The target was a restriction system protein from Eubacteriales.

Target sequence: MATANKTVWGIHTMDDPLFLNQNLIAIGWEEMGDLSVISASRDVYKEKYIATYPDAKKGSIPTSAGMLYRFVHEVREGDYVVFPSKFDRKINIGIVESAYFYDSTAAQYPNRRKVKWLKHLPRTAFSQGALHEVGSALSFFQVKNYADEYFKALDKDFKGNILEPDTDETVAQTADEIIEAN

Starting binder: NDDLSPDEIADSIMATERKYILAIEKAAKISPALKQKLLQDIRDFLDENVGYGYDFFFEYNFN

Here is the predicted structure of the unmutated complex.
């Protein structure tokens, strides 16, 4: 069966061991408190964000409040998440296993979802387009254009080790040339 | 504008900034100090307008 109705999310963190060792993803902005008590409306999230961070830069308000809204209300159990790690330069791919929850005992990052990590692949297993898309300046985002590539990486027939030498150099150079031409 | 999703806002900004970063990195006649200042200005702009993921943007698009 195809991955119909599954969304691929991308996420960044400052605390790679938290995600990988505790089998979770998390989003910041802890001053917002328990996000489950906020009405499922982008406008309400924006109002709460402005009230919580009165010094927030004007340009960051719609993006930050939007990321919080999507983390709580658009992510579904069974969606995939792609987590690029800076520690070992791996692309970690997992599946969301829980609803959003608030961990009031956490020292940091109380806004969480449980994840089962399925793959830990080198960046060279992926095209430059796929890598650029998970290189978002947002901390949480949807992977749209290259979602199929991340789906294929979950397939047991992916053979990442065999594909790495023949794929990464040519694809990487081609993507860089396209970006420079623009 | 007010109807754009966070992804659409970020995509538009980063597409433009990606072109500027590439031009700065390839510029032969700009001193290293000026290059670093211009790149820092872009990082500050991304932090103000997109959010805190700008280090990943630099790493995955230019390293």
């Amino acid at each position: 069966m195809a991955t119909a109705n599954k969304t691929v999310w991308g996420i960044h963190t400052m605390d790679d061991p938290l995600f990988l060792n505790q089998n979770l993803i998390a989003i910041g902005w802890e001053e917002m408190g328990d996000l489950s008590v906020i009405s499922a409306s982008r406008d309400v999230y924006k109002e709460k964000y402005i009230a919580t961070y009165p010094d927030a830069k004007k340009g960051s308000i719609p993006t930050s409040a939007g990321m919080l809204y999507r983390f709580v209300h658009e992510v579904r159990e069974g969606d995939y998440v792609v987590f690029p790690s800076k520690f070992d330069r791996k692309i970690n791919i997992g599946i969301v296993e829980s609803a959003y929850f608030y961990d009031s005992t956490a020292a940091q990052y109380p806004n969480r979802r449980k994840v089962k990590w399925l793959k830990h692949l080198p960046r060279t297993a992926f095209s430059q387009g796929a890598l650029h898309e998970v290189g978002s300046a947002l901390s949480f985002f949807q992977v749209k254009n290259y979602a199929d590539e991340y789906f294929k990486a979950l397939d047991k027939d992916f053979k990442g080790n065999i594909l790495e030498p023949d794929t990464d150099e040519t694809v990487a150079q081609t993507a860089d040339e396209i970006i420079e031409a623009n | 504008n007010d109807d754009l999703s966070p992804d659409e806002i970020a995509d538009s900004i980063m597409a433009t900034e990606r072109k500027y970063i590439l031009a700065i990195e390839k510029a032969a006649k700009i001193s290293p100090a000026l290059k670093q200042k211009l790149l820092q200005d872009i990082r500050d702009f991304l932090d103000e307008n997109v959010g805190y993921g700008y280090d990943f943007f630099f790493e995955y698009n230019f390293n």

All structures and binding outcomes described here came from computation, not from experiment.

The first mutant changed binder Asp7 to Gln and Val50 to His. Asp7 had formed a salt bridge with target Arg70, while Val50 lay against target Ala137 and Leu138 and hydrogen-bonded through its backbone to Thr63. Binding was predicted to be far weaker than for the starting baseline. No reliable pose emerged, so neither the lost charge nor the bulkier ring could be singled out.

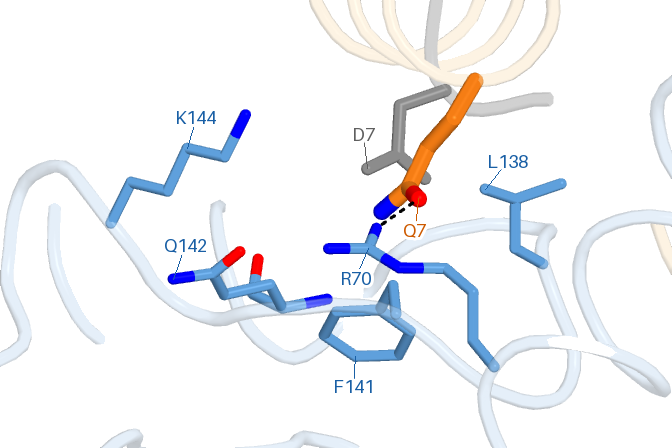
Asp7 to Gln, with the old side chain gray, the new one orange and target residues, including Arg70 and Lys144, blue. These views use one predicted model apiece and draw its polar contacts as dashes; a bond that most other predictions lack is treated as absent in the text.

Binder Phe56, which touched target His12 and Lys86, was changed to Asn. The computed outcome was a decline in binding. Asn56 kept only His12, the binder shifted, and its Tyr60 left target Ile91 and Leu131, suggesting that the phenyl ring had helped seat the third helix.

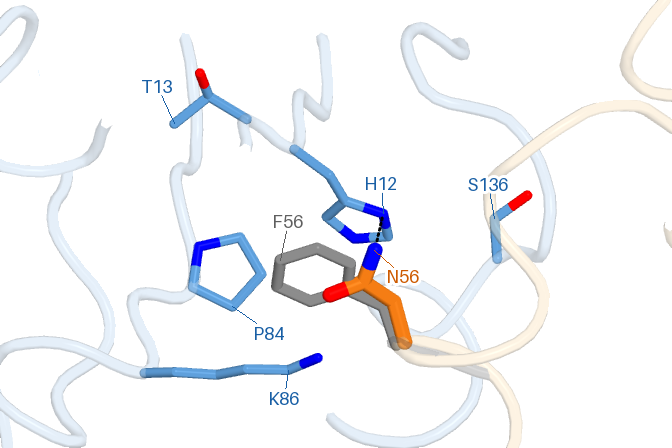
Phe56 to Asn, with target His12, Pro84 and Lys86.

Binder Asp7 to Glu was paired with Asn61 to Thr. Asp7 had bridged to target Arg70, and Asn61 had touched target His132 and hydrogen-bonded to the Gly135 backbone. The mutant gained greatly in predicted affinity and became the baseline. Glu7 formed a salt bridge with target Arg42 while still touching Arg70, and Thr61 made a backbone hydrogen bond to target His132. Glutamate's longer reach may have suited the two arginines, although neither mutation was tested alone.

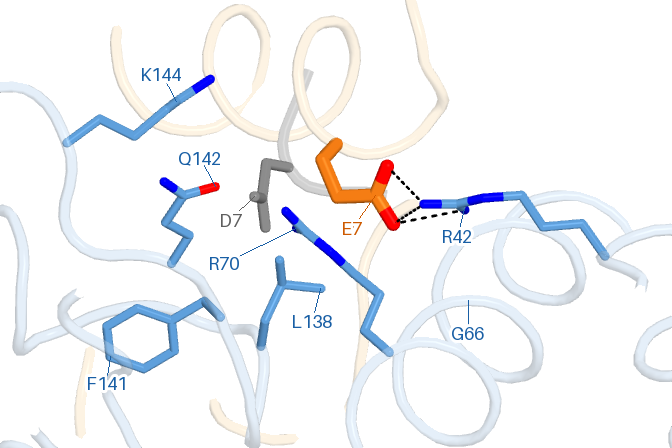
Asp7 to Glu, with target Arg42, Arg70 and Lys144.

Binder Tyr54, which only grazed target Ala137, was mutated to Ser. This mutant was expected to bind more strongly than the baseline and replaced it. Ser54 was equally peripheral, but binder Arg18 gained a hydrogen bond to the target Gly135 backbone, while binder Glu48 lost one to target Gly59. The benefit was probably indirect.

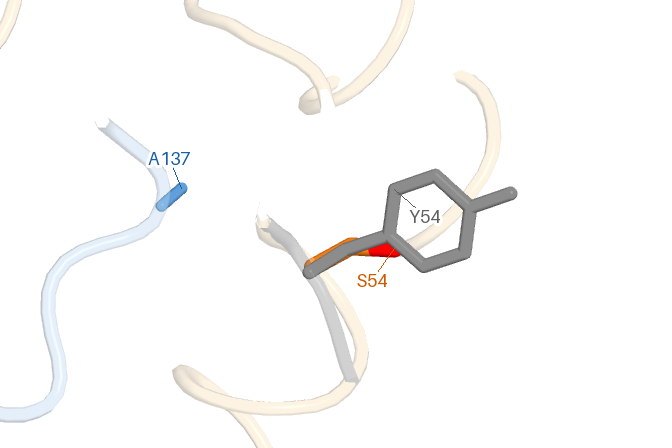
Tyr54 to Ser, with target Ala137.

Binder Val50 to Ile was combined with Thr61 to Val. Val50 had contacted target Thr63, Ala137 and Leu138, and Thr61 had bonded to target His132. The result was a fall in modelled binding. Both new residues kept those contacts, although binder Arg18 lost its bond to target Gly135. The local contacts did not explain the decline.

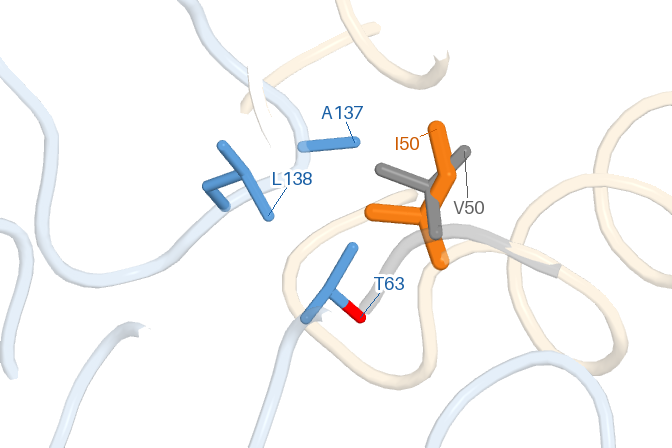
Val50 to Ile, with target Thr63, Ala137 and Leu138.

Binder Gly53, whose backbone hydrogen-bonded to that of target Ala137, was changed to Asp. The mutant suffered a large loss of predicted affinity. Asp53 found no stable partner, the pose moved, and binder Met14 and Arg18 lost contacts with target Ser136 and His132, respectively. In this sequence, a charged side chain may have been hard to fit where the backbones met.

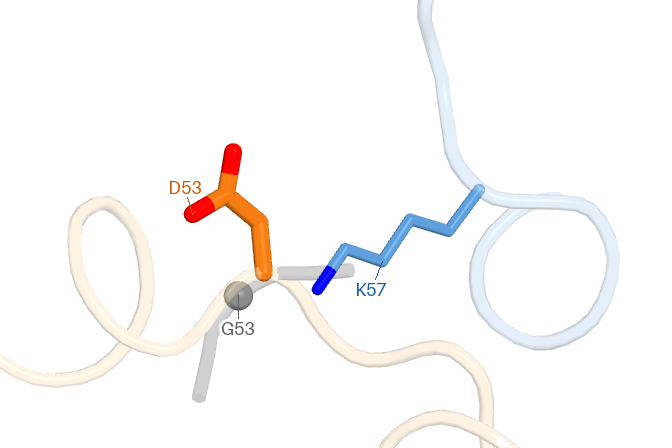
Gly53 to Asp, with target Lys57 and the old binder overlaid on the new pose.

Binder Glu59, which formed salt bridges with target Arg89 and Arg123, was mutated to Phe. Binding was predicted to be on par with the baseline, which was retained. Phe59 only brushed target Lys86 and Arg89, and a shift brought binder Pro6 against target Arg42, Gly66 and Tyr69. Either the bridges contributed little or the rearrangement offset their loss.

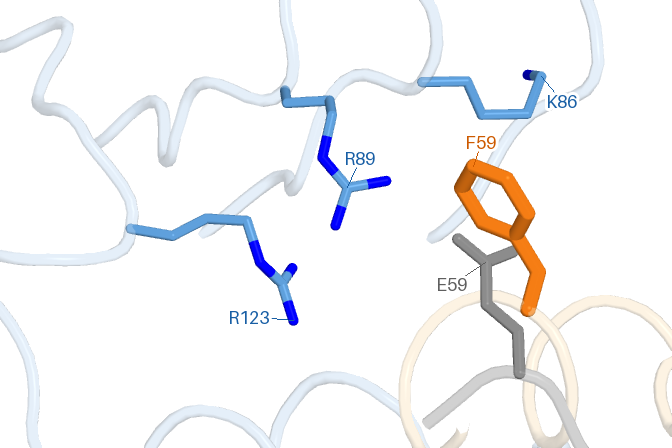
Glu59 to Phe, with target Lys86, Arg89 and Arg123.

Binder Gly53 to Asp was next paired with Thr61 to His, replacing residues that made backbone hydrogen bonds to target Ala137 and His132, respectively. Computed binding was essentially unchanged, and the baseline stood. This time Asp53 kept the backbone bond, hydrogen-bonded to target His12 and touched Ser139, while His61 scarcely reached target His132. A looser attachment at position 61 may have let the helix accommodate the aspartate.

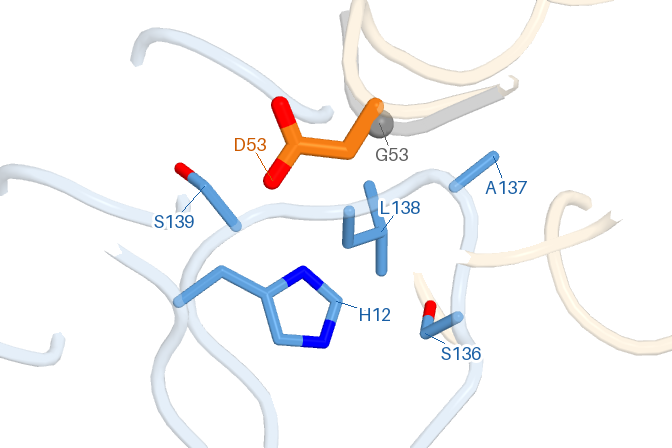
Gly53 to Asp, with target His12, Ala137 and Ser139.

Binder Pro6, which rested on target Pro62 and Thr63, was changed to Ile. The mutant gained predicted affinity and became the baseline. In a shifted pose, Ile6 nestled among target Arg42, Gly66, Tyr69 and Arg70. The backbone of binder Leu4 bonded to target Arg42, and binder Glu7 moved its salt bridge to target Lys144. Filling this patch probably anchored the start of the first helix.

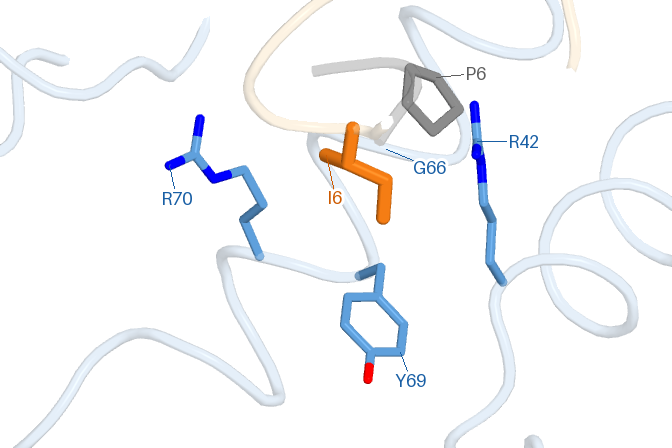
Pro6 to Ile, with target Arg42, Gly66, Tyr69 and Arg70 and the old binder overlaid on the new pose.

Binder Glu7, now paired with target Lys144, was returned to Asp. The mutant was expected to bind about as well as the baseline and was not adopted. Asp7 bridged to both target Arg70 and Lys144, suggesting that either acid suited this basic patch in the new pose.

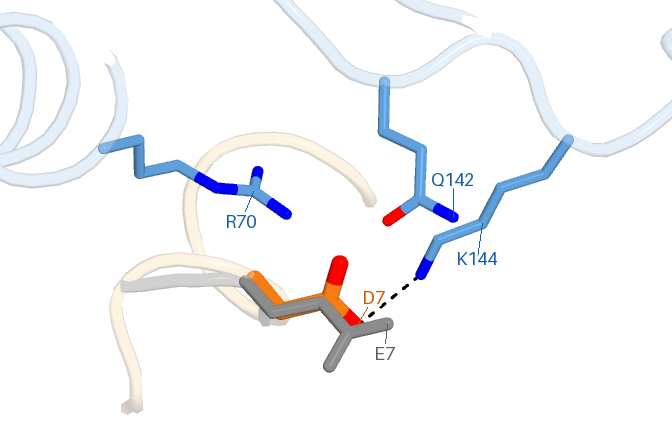
Glu7 to Asp, with target Arg70, Gln142 and Lys144.

Binder Glu17, which hydrogen-bonded to target Ser136 and the Ala137 backbone, was mutated to Ser. The modelled outcome was weaker binding. Ser17 made no lasting contact, and the binder shifted, its Leu4 and Ile6 leaving target Arg42 and Ile6 settling on target Pro62 and Thr63. Serine was probably too short to span the gap from the first helix.

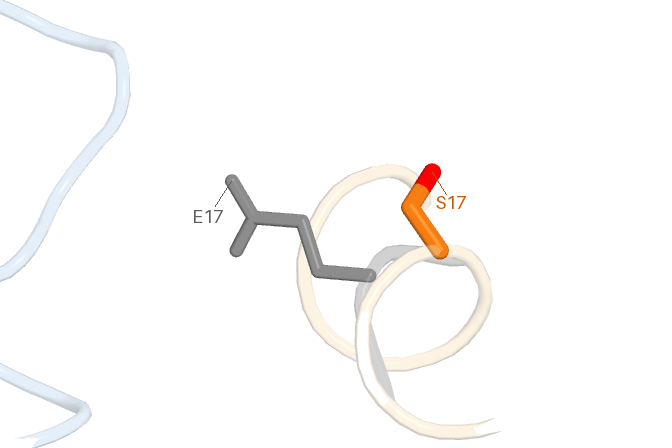
Glu17 to Ser, with the old binder overlaid on the new pose.

Binder Lys19, which leaned on target Thr174, was changed to Arg. Predicted affinity dropped sharply. Arg19 had no steady partner, and binder Leu4 and Ile6 again slipped off target Arg42. Because the charge was conserved, the broader guanidinium group may have been responsible.

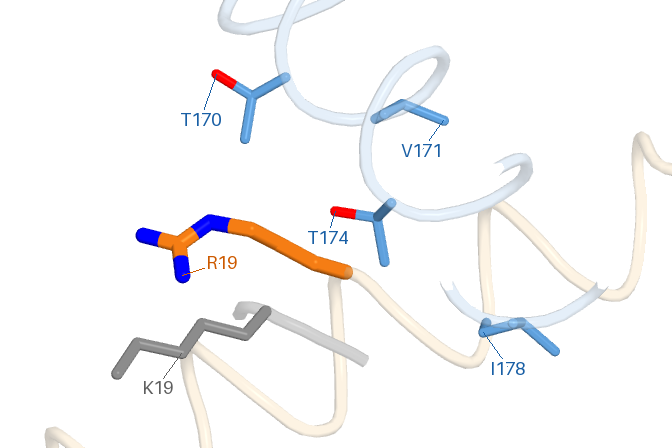
Lys19 to Arg, with target Val171, Thr174 and Ile178.

Binder Leu4 to Ala accompanied Ile6 to Gln. The Leu4 backbone had bonded to target Arg42, and Ile6 had touched target Arg42, Gly66, Tyr69 and Arg70. Binding was predicted to be far weaker than the baseline's. As the pose shifted, Ala4 disengaged, Gln6 touched only target Pro62, and binder Glu7 traded target Lys144 for Arg42. Losing the anchor was a plausible cause, but the two mutations could not be separated.

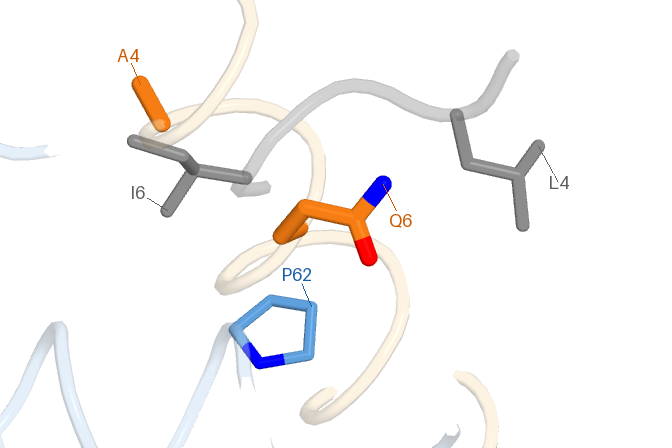
Leu4 to Ala and Ile6 to Gln, with target Pro62 and the old binder overlaid on the new pose.

Binder Ile6 to Asp was combined with Tyr60 to Phe. Ile6 had occupied the same patch, while Tyr60 lay against target Pro84, Arg123, Leu131 and Gly135 and hydrogen-bonded to the Leu131 backbone. The computed outcome was no appreciable change, and the baseline was kept. Asp6 stayed in the patch and formed a salt bridge with target Arg42. Phe60 lost the hydrogen bond but kept the ring contacts and added target Val134. Charge pairing may have substituted for nonpolar packing at position 6, and the hydroxyl at position 60 appeared dispensable in this combination.

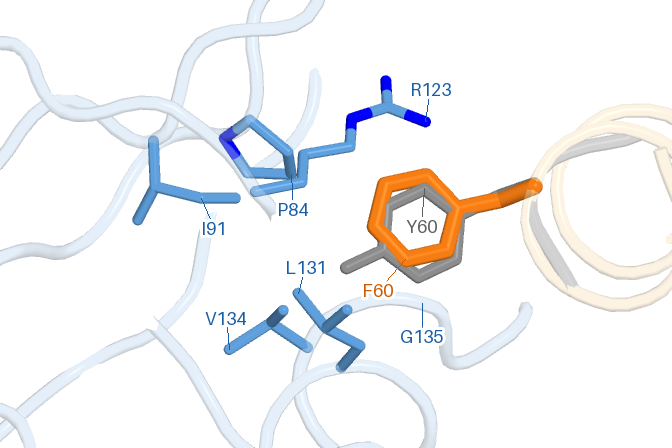
Tyr60 to Phe, with target Pro84, Arg123, Leu131 and Val134.

Binder Ala23 to Ser was paired with Glu25 to Arg. Ala23 had faced target Ala175, Ile178 and Ile179, whereas Glu25 only skimmed target His132. The mutant kept its predicted affinity but was not carried forward. Ser23 gave up target Ile179, which binder Leu34 picked up, and Arg25 remained marginal. Serine was probably small enough to fit against this target helix.

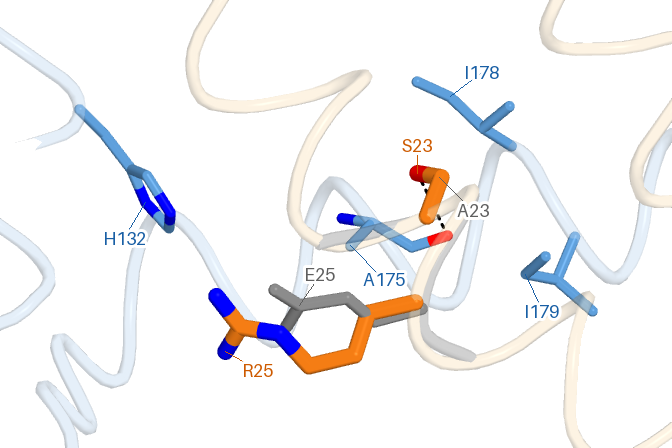
Ala23 to Ser and Glu25 to Arg, with target His132, Ala175, Ile178 and Ile179.

Binder Glu25, in glancing contact with target His132, was mutated to Leu. The mutant was expected to bind much more weakly than the baseline. Leu25 met target Ile178, while binder Leu4 and Ile6 lost target Arg42. Since arginine had been tolerated here, the new hydrophobic contact may have drawn the first helix into a poorer pose.

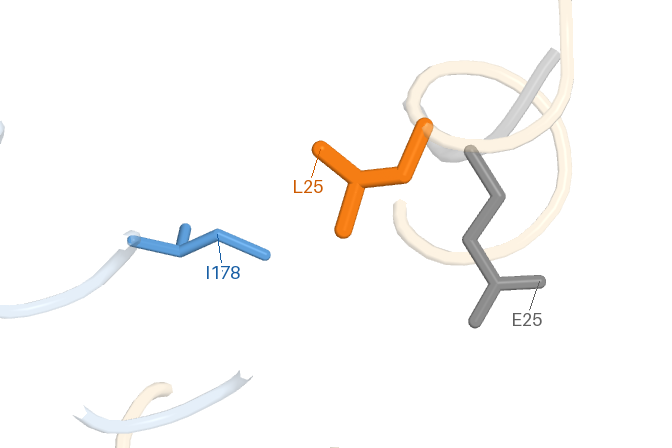
Glu25 to Leu, with target Ile178 and the old binder overlaid on the new pose.

The best design carried Pro6 to Ile, Asp7 to Glu, Tyr54 to Ser and Asn61 to Thr. It had a confidently modelled interface and was predicted to bind far better than the starting binder.

Best design: NDDLSIEEIADSIMATERKYILAIEKAAKISPALKQKLLQDIRDFLDENVGYGSDFFFEYTFN

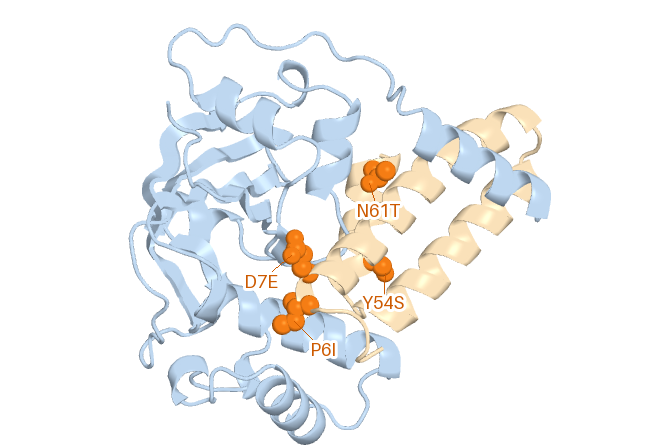
The final complex, with the target pale blue, the binder pale orange and the mutated side chains as orange spheres.

Overall, the predictions favored a first helix held along its length. This meant a residue at binder position 6 that occupied the patch around target Arg42, Gly66 and Arg70 (Ile, or Asp alongside Phe60), an acid at 7 near target Lys144, and Glu17 reaching target Ser136 and Ala137. Farther along, they favored Lys19, a small residue at 23 facing target Ala175 and Ile178, and a charged residue at 25. Elsewhere in the binder, they favored keeping Val50 against target Ala137 and Leu138, aromatic rings at 56 and 60 around target Pro84 and Gly135, and Ser over Tyr at 54, whereas the Glu59 salt bridges were expendable.

The predictions disfavored shortening binder Glu17, removing the Phe56 ring, and introducing Arg19, Leu25, Ala4 with Gln6, or Asp53 without His61, all of which displaced the binder. Both double mutants that enlarged Val50 were also predicted to bind more weakly.